Researcher: The target is the bacterial hydrogenase maturation peptidase HycI: MARGIPAPFGRDSVRGVRVCHGKEGVVTESGKREPRHTAENPGCGNPPTAEAILAAAEAGARGGNVVFCVGSVLRGDDAAGPLLARHLEEKPVEGWTVVDGGQTPENDLGYLRRLAPHRLLLVDAAAMGLDPGTVRRLRPQDVAVQSLITTHTLPITYLLEELAQMCNEVVFLGIQPLSTAFFDPVSDSVRKAVEGIYRDIAAGGNFEMYPYVNM

The starting minibinder is: PSLRAKLIRELEEALAESTDPKERAALKKVISELKKIGPSVENIMDLIRTFNDEQLKVFGLAMMSLAEKGVDTEDARQAWDAVEENAMDLLEAQ

Predicted starting complex, target first:
Amino acid sequence: MARGIPAPFGRDSVRGVRVCHGKEGVVTESGKREPRHTAENPGCGNPPTAEAILAAAEAGARGGNVVFCVGSVLRGDDAAGPLLARHLEEKPVEGWTVVDGGQTPENDLGYLRRLAPHRLLLVDAAAMGLDPGTVRRLRPQDVAVQSLITTHTLPITYLLEELAQMCNEVVFLGIQPLSTAFFDPVSDSVRKAVEGIYRDIAAGGNFEMYPYVNM
Amino acid sequence: PSLRAKLIRELEEALAESTDPKERAALKKVISELKKIGPSVENIMDLIRTFNDEQLKVFGLAMMSLAEKGVDTEDARQAWDAVEENAMDLLEAQ
Repeated sequence: MARGIPAPFGRDSVRGVRVCHGKEGVVTESGKREPRHTAENPGCGNPPTAEAILAAAEAGARGGNVVFCVGSVLRGDDAAGPLLARHLEEKPVEGWTVVDGGQTPENDLGYLRRLAPHRLLLVDAAAMGLDPGTVRRLRPQDVAVQSLITTHTLPITYLLEELAQMCNEVVFLGIQPLSTAFFDPVSDSVRKAVEGIYRDIAAGGNFEMYPYVNM
Repeated sequence: PSLRAKLIRELEEALAESTDPKERAALKKVISELKKIGPSVENIMDLIRTFNDEQLKVFGLAMMSLAEKGVDTEDARQAWDAVEENAMDLLEAQ
């Protein structure tokens, strides 16, 4: 399996957070202020500022359910997390907030701590030695033997420890990639896995049908 | 030098080493397009949105080379965000 390449170019946490709360309407995220792609209109008079929109989204998401997506759109099946985030942005699920952590998910910990989620679903591609598209639940001890991002197992276990302190329930679903090479396509099996996870979120978020990875 | 100038230099170095015809064609096209635009990052971002898979690949590799050489400017961050945005758009078009 190819090793993960660190994210190029530093990112501020504000720039790295992509949030869509599942209500009436969809907030489109971009890397910069987007003038006309804001939330569905609720019938108000004056349009809110970008800061007011973000504060309202944060308040609506507190104590709820979060899907935290990790990965790179540039690295084949490592795009699984970002692809799931895009699906949730296009078709939100009530009660669920998507956070697209990209390749530097640690930068989103402050925001996630403010949300104080009841449940958090972490989704990332994980090399588990299984058939491509296979989805498994991963525990901190499982991650210690499976390198997910670089030549070391830094910081995924730290990430999971931090998430466990801020949420009542954390579930980590790893998706087995076929390839994570730069600019390789997303495989059909991983696309289907992402669609399946989306459907499980939409159906109420029961992930107990996914087995734990056996090591 | 501007981000545009740094990118042209990286891409010309890559072209000098390339032997693959598809890669060479993408490099030549991206270099040509970069030379036609003004140096602002907004112009670069607009250009990135027009790239096909091969053009985005060679451009992205040039950006990564600049990052390895220590380039970490706001313009580079904005251009990289545009690379990722177009990559997702191309992925969805599949």

Modeller: All structures and outcomes here are computed predictions, untested by experiment.

Researcher: Binder A87, in helix 5, only grazes target V73 and L74. How does binding shift, if at all, with A87→I?

Modeller: Predicted binding shifts sharply downward, and the starting design remains the baseline. The binder can't be placed reliably, so there are no new contacts to interpret. Isoleucine branches close to the backbone and may fit this spot poorly.

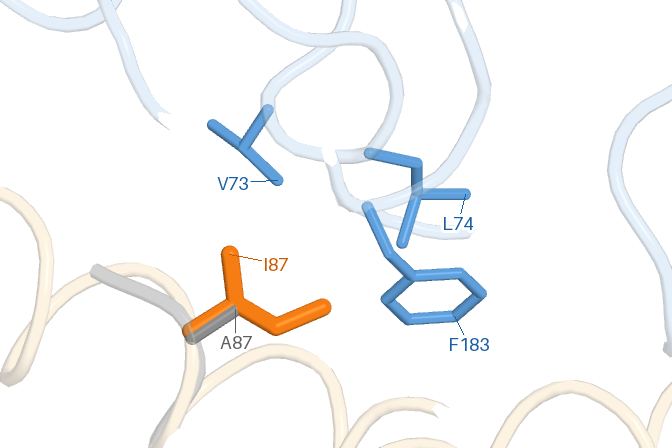
A87→I, with the old side chain gray, the new one orange, and target V73, L74 and F183 blue. In every panel, a dashed line is a polar contact in that particular model; some don't hold up in repeat predictions, and the text doesn't count them.

Researcher: Binder L91, in helix 5, rests against target V186, and its backbone hydrogen-bonds to target R191. Does L91→E favour or disfavour binding?

Modeller: It strongly disfavours predicted binding, so leucine stays. The glutamate hydrogen-bonds to the V186 backbone and forms a salt bridge with R191, while binder Q94 loses its hydrogen bond to R191. The new polar contacts probably don't repay the cost of partly burying a charge.

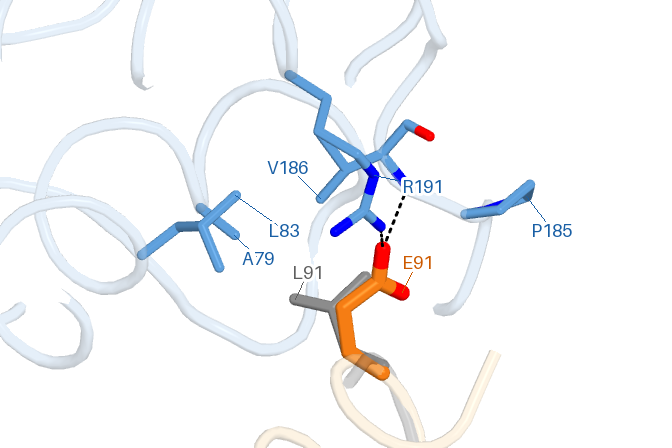
L91→E beside target P185, V186 and R191.

Researcher: The binder's terminal Q94 lies against target R191 and hydrogen-bonds to it. What happens to affinity with Q94→L?

Modeller: Predicted affinity falls, and the mutation is dropped. Leucine hardly reaches R191. Binder L91 gains contact with target L83, but binder M88 loses it, and binder L56 leaves target F183. Losing the amide's hydrogen bond is a plausible cause.

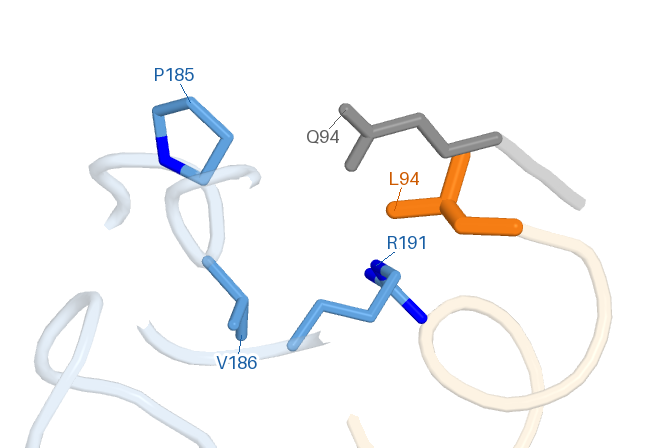
Q94→L near target P185, V186 and R191.

Researcher: Back at binder A87, with its faint contact to target V73 and L74, would swapping the baseline for A87→R improve our hit?

Modeller: Yes, a large predicted improvement, and this becomes the baseline. Arginine lies along target V73, L74 and F183 and hydrogen-bonds to the backbones of V73, F183 and D184. Binder R77 also gains target F9, while binder V83 loses L74. Unlike isoleucine, arginine has a slender stem and a polar tip, which probably let it cross the hydrophobic patch and reach backbone carbonyls.

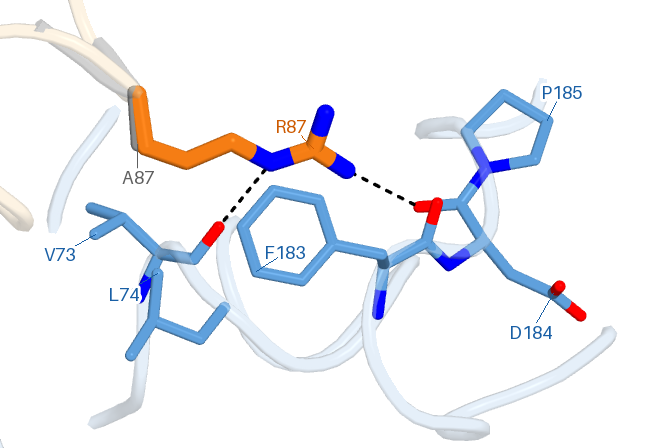
A87→R among target V73, L74, F183 and D184.

Researcher: In the binder, L7 in helix 1 has no stable target contact, D53 in helix 4 skims target F183, R87 makes those backbone bonds, and E92 in helix 5 forms a salt bridge with target R86. How does binding shift with L7→T/D53→N/R87→A/E92→A?

Modeller: It shifts downward in the prediction, so the baseline stands. Binder T7 and N53 make no lasting contact, A87 lacks the hydrogen bonds, and A92 touches R86 without the salt bridge. Given the previous design, losing the arginine is the likeliest cause, though the other mutations may contribute.

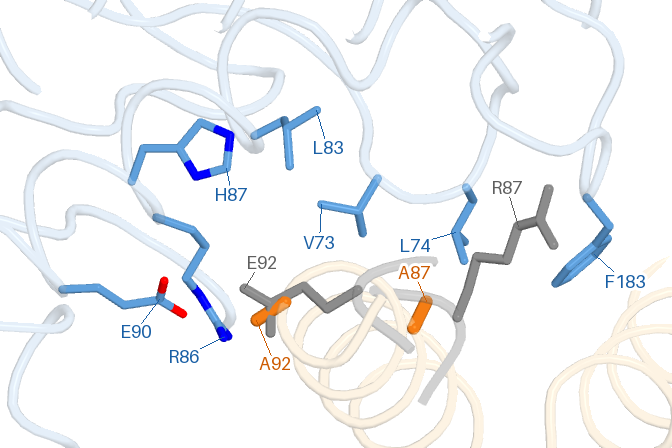
R87→A/E92→A with target V73, L74, R86 and F183.

Researcher: Binder A76, in helix 5, sits against target F9. Does A76→V favour or disfavour binding?

Modeller: It is predicted to do neither, and alanine stays. Valine meets the same ring and finds no new partner, so the extra bulk seems to add little.

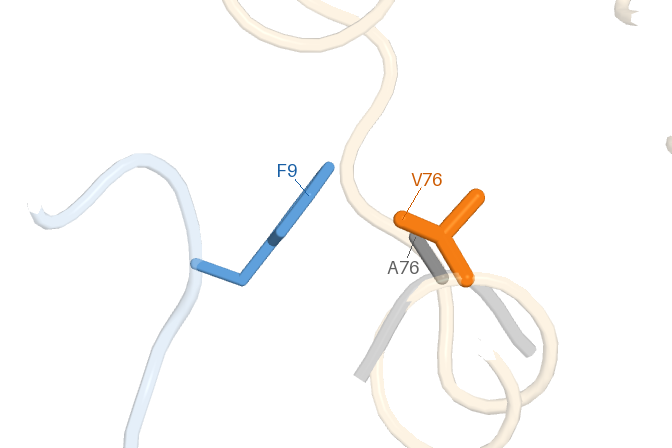
A76→V beside target F9.

Researcher: Binder L90, in helix 5, has no consistent target contact. What happens to affinity with L90→Q?

Modeller: Computed affinity rises, and Q90 joins the baseline. It just brushes target F183. Binder V83 regains target L74, and binder R87 loses its hydrogen bond to target V73. These contacts don't clearly explain the gain, though a polar residue may suit an exposed edge better.

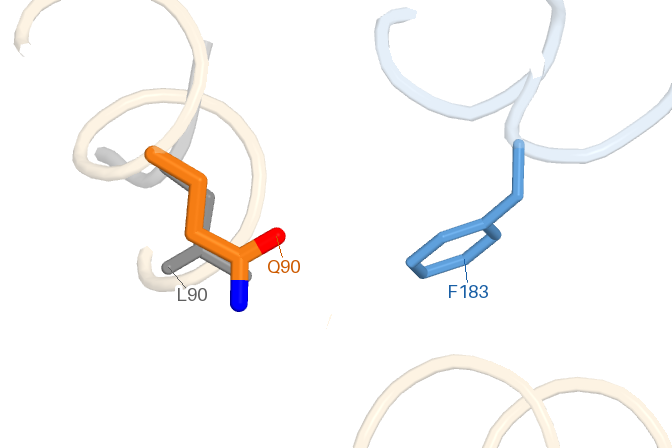
L90→Q near target F183.

Researcher: Binder V71, in a loop, grazes target F9. In helix 5, E84 touches target V73, E85 has no regular partner, and E92 pairs with target R86. Would V71→E/E84→D/E85→Q/E92→D improve our hit?

Modeller: No, it's a predicted setback, and none is kept. Binder D84 and D92 preserve the old contacts, Q85 skims R86, and E71 leaves F9. Binder M63, A67 and A76 all lose F9 too. That broad retreat from the ring may matter, but no single mutation can be blamed.

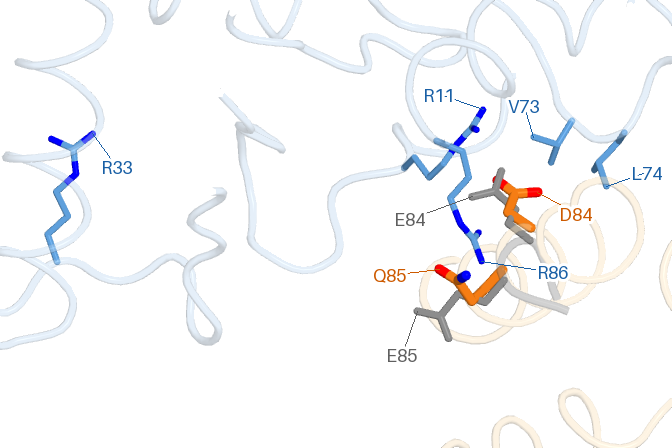
E84→D/E85→Q with target V73, L74 and R86.

Researcher: Binder G60, in helix 4, lightly touches target F182. In helix 5, E74 forms a salt bridge with target R15, E84 meets target V73, and D89 brushes target R86. How does binding shift with G60→A/E74→Y/E84→A/D89→A?

Modeller: Modelled binding doesn't shift appreciably, so the baseline is unchanged. Binder A60 reaches target F183, A84 only skims V73, and Y74 and A89 have no stable partners. Either these acidic side chains contribute little, or the new contact offsets their loss.

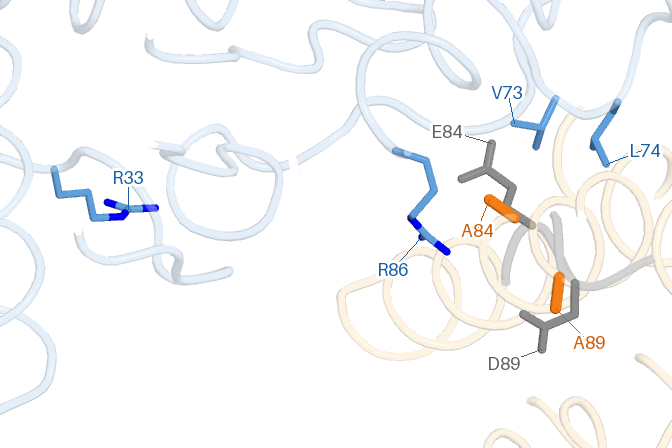
E84→A/D89→A with target V73, L74 and R86.

Researcher: Binder P1 makes no lasting contact, while D53 and G60 graze target F183 and F182 respectively. Binder M88, in helix 5, lies against target P82, L83 and R86. Does P1→M/D53→V/G60→V/M88→L favour or disfavour binding?

Modeller: It favours predicted binding, and all four enter the baseline. Binder M1 stays uninvolved, V53 meets F183, V60 nestles against target L74, F182 and F183, and L88 adds target V73. Binder L91 gains target P185, and binder Q94 contacts target R191 and hydrogen-bonds to the target's V186 backbone, although binder V83 loosens from L74. Fuller hydrophobic coverage probably helps, but the credit belongs to the set.

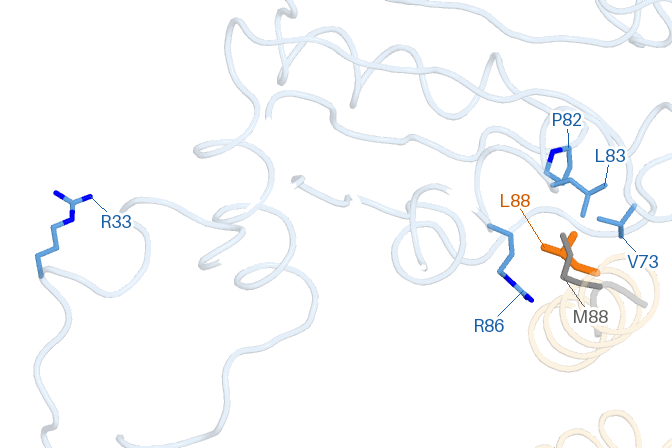
M88→L among target V73, P82, L83 and R86.

Researcher: Binder L61, in helix 4, leans on target F182. What happens to affinity with L61→K?

Modeller: Expected affinity holds steady, and leucine is retained. Lysine still contacts F182, presumably through its carbon chain, with the charge left in water.

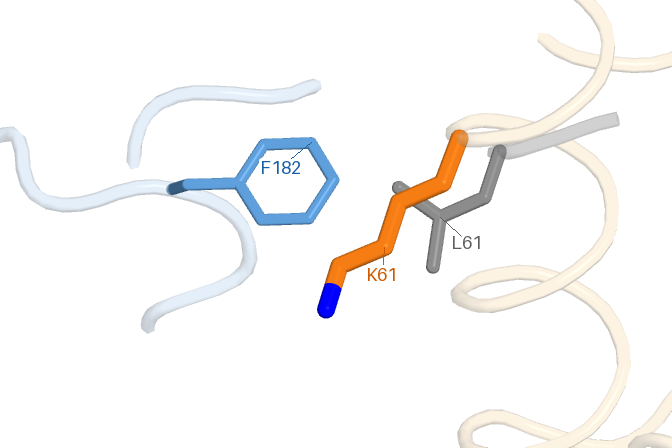
L61→K beside target F182.

Researcher: Binder V83, in helix 5, now scarcely reaches target L74. Would V83→A improve our hit?

Modeller: No, the prediction is a lateral change, so valine stays. Alanine has no stable contact, binder R77 gains target F9, and binder A67 loses target P8. Position 83 appears peripheral in this baseline.

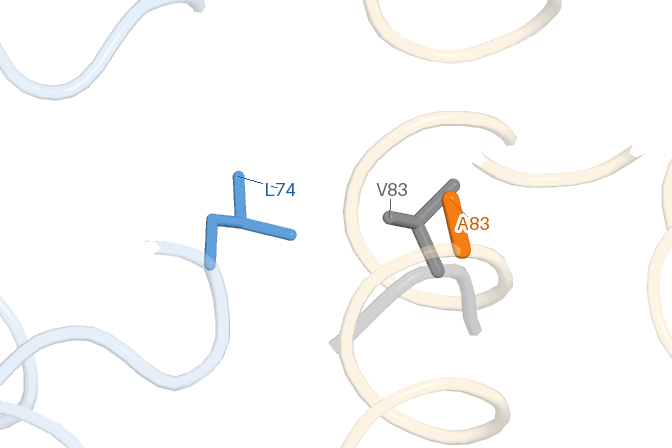
V83→A near target L74.

Researcher: Binder E92 pairs with target R86 but sits near the like-charged target E90. How does binding shift with E92→D alone?

Modeller: There's essentially no predicted shift, and glutamate stays. Aspartate keeps the salt bridge, touches target L83 and hydrogen-bonds to target H87, yet remains near E90. The two acids seem to offer a similar balance.

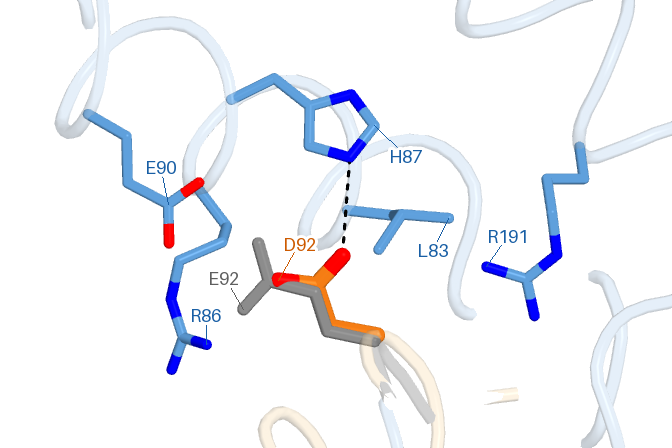
E92→D with target L83, R86, H87 and E90.

Researcher: Binder D81, in helix 5, makes glancing contact with target D12 and R15. Does D81→K favour or disfavour binding?

Modeller: It does neither in the prediction and isn't adopted. Lysine finds no steady partner, suggesting that charge matters little here. Binder M63 and A67 lose target F9, and A67 also loses target P8, so some loosening of that patch seems tolerable.

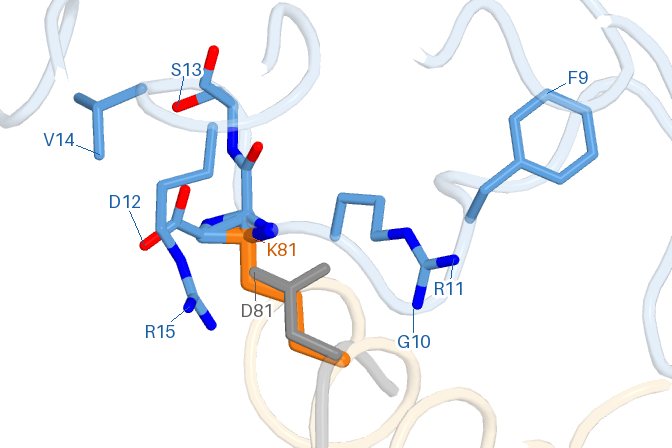
D81→K near target F9, D12 and R15.

Researcher: What happens to affinity when E92→F replaces the binder glutamate that pairs with target R86?

Modeller: Predicted affinity holds steady, and the baseline stands. The ring lies against target L83, R86, H87 and E90, and binder Q94 gains a hydrogen bond to target R191. Wider contact and relief from E90's repulsion may compensate for the missing salt bridge.

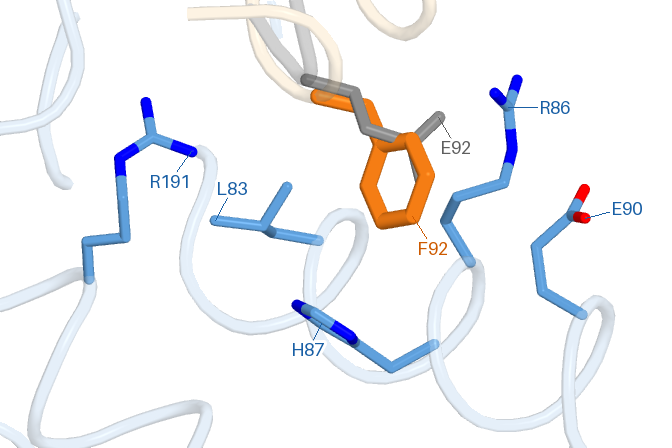
E92→F with target L83, R86, H87 and E90.

Researcher: Which design is best overall?

Modeller: The one carrying P1→M/D53→V/G60→V/A87→R/M88→L/L90→Q, which has a confidently modelled interface and is predicted to bind far better than the start: MSLRAKLIRELEEALAESTDPKERAALKKVISELKKIGPSVENIMDLIRTFNVEQLKVFVLAMMSLAEKGVDTEDARQAWDAVEENRLDQLEAQ

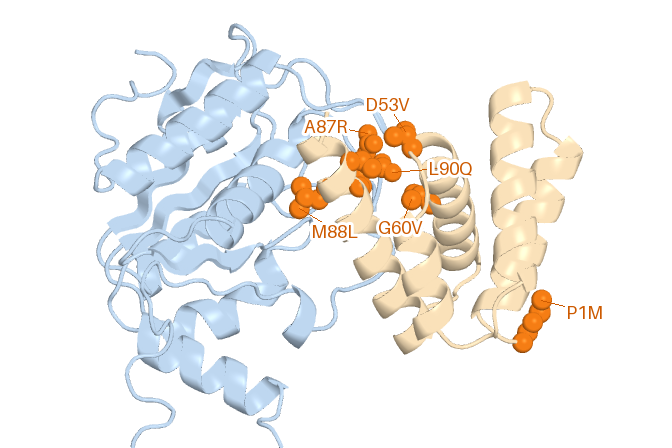
The final complex, with the target pale blue, the binder pale orange, and side chains that differ from the start as orange spheres.

Researcher: What does this target want from a binder?

Modeller: The predictions favour hydrophobic coverage from helices 4 and 5, combined with hydrogen bonds to the target's loop backbone. The clearest preference is arginine at binder position 87, crossing target V73 and L74 to reach the backbone of F183 and D184. Binder V53, V60 and L88 are favoured as part of a set, covering target F182, F183 and the surface around P82. Binder M63, A67, A76 and W80 supply nonpolar surface around target F9. Near the binder's end, the predictions prefer leucine at 91 and glutamine at 90 and 94.

They argue against isoleucine or a return to alanine at binder position 87, glutamate at 91, and leucine at 94. Positions 61, 76, 81, 83 and 92 accept the single mutations tried without gain, so an added contact or salt bridge does not by itself mean better predicted binding.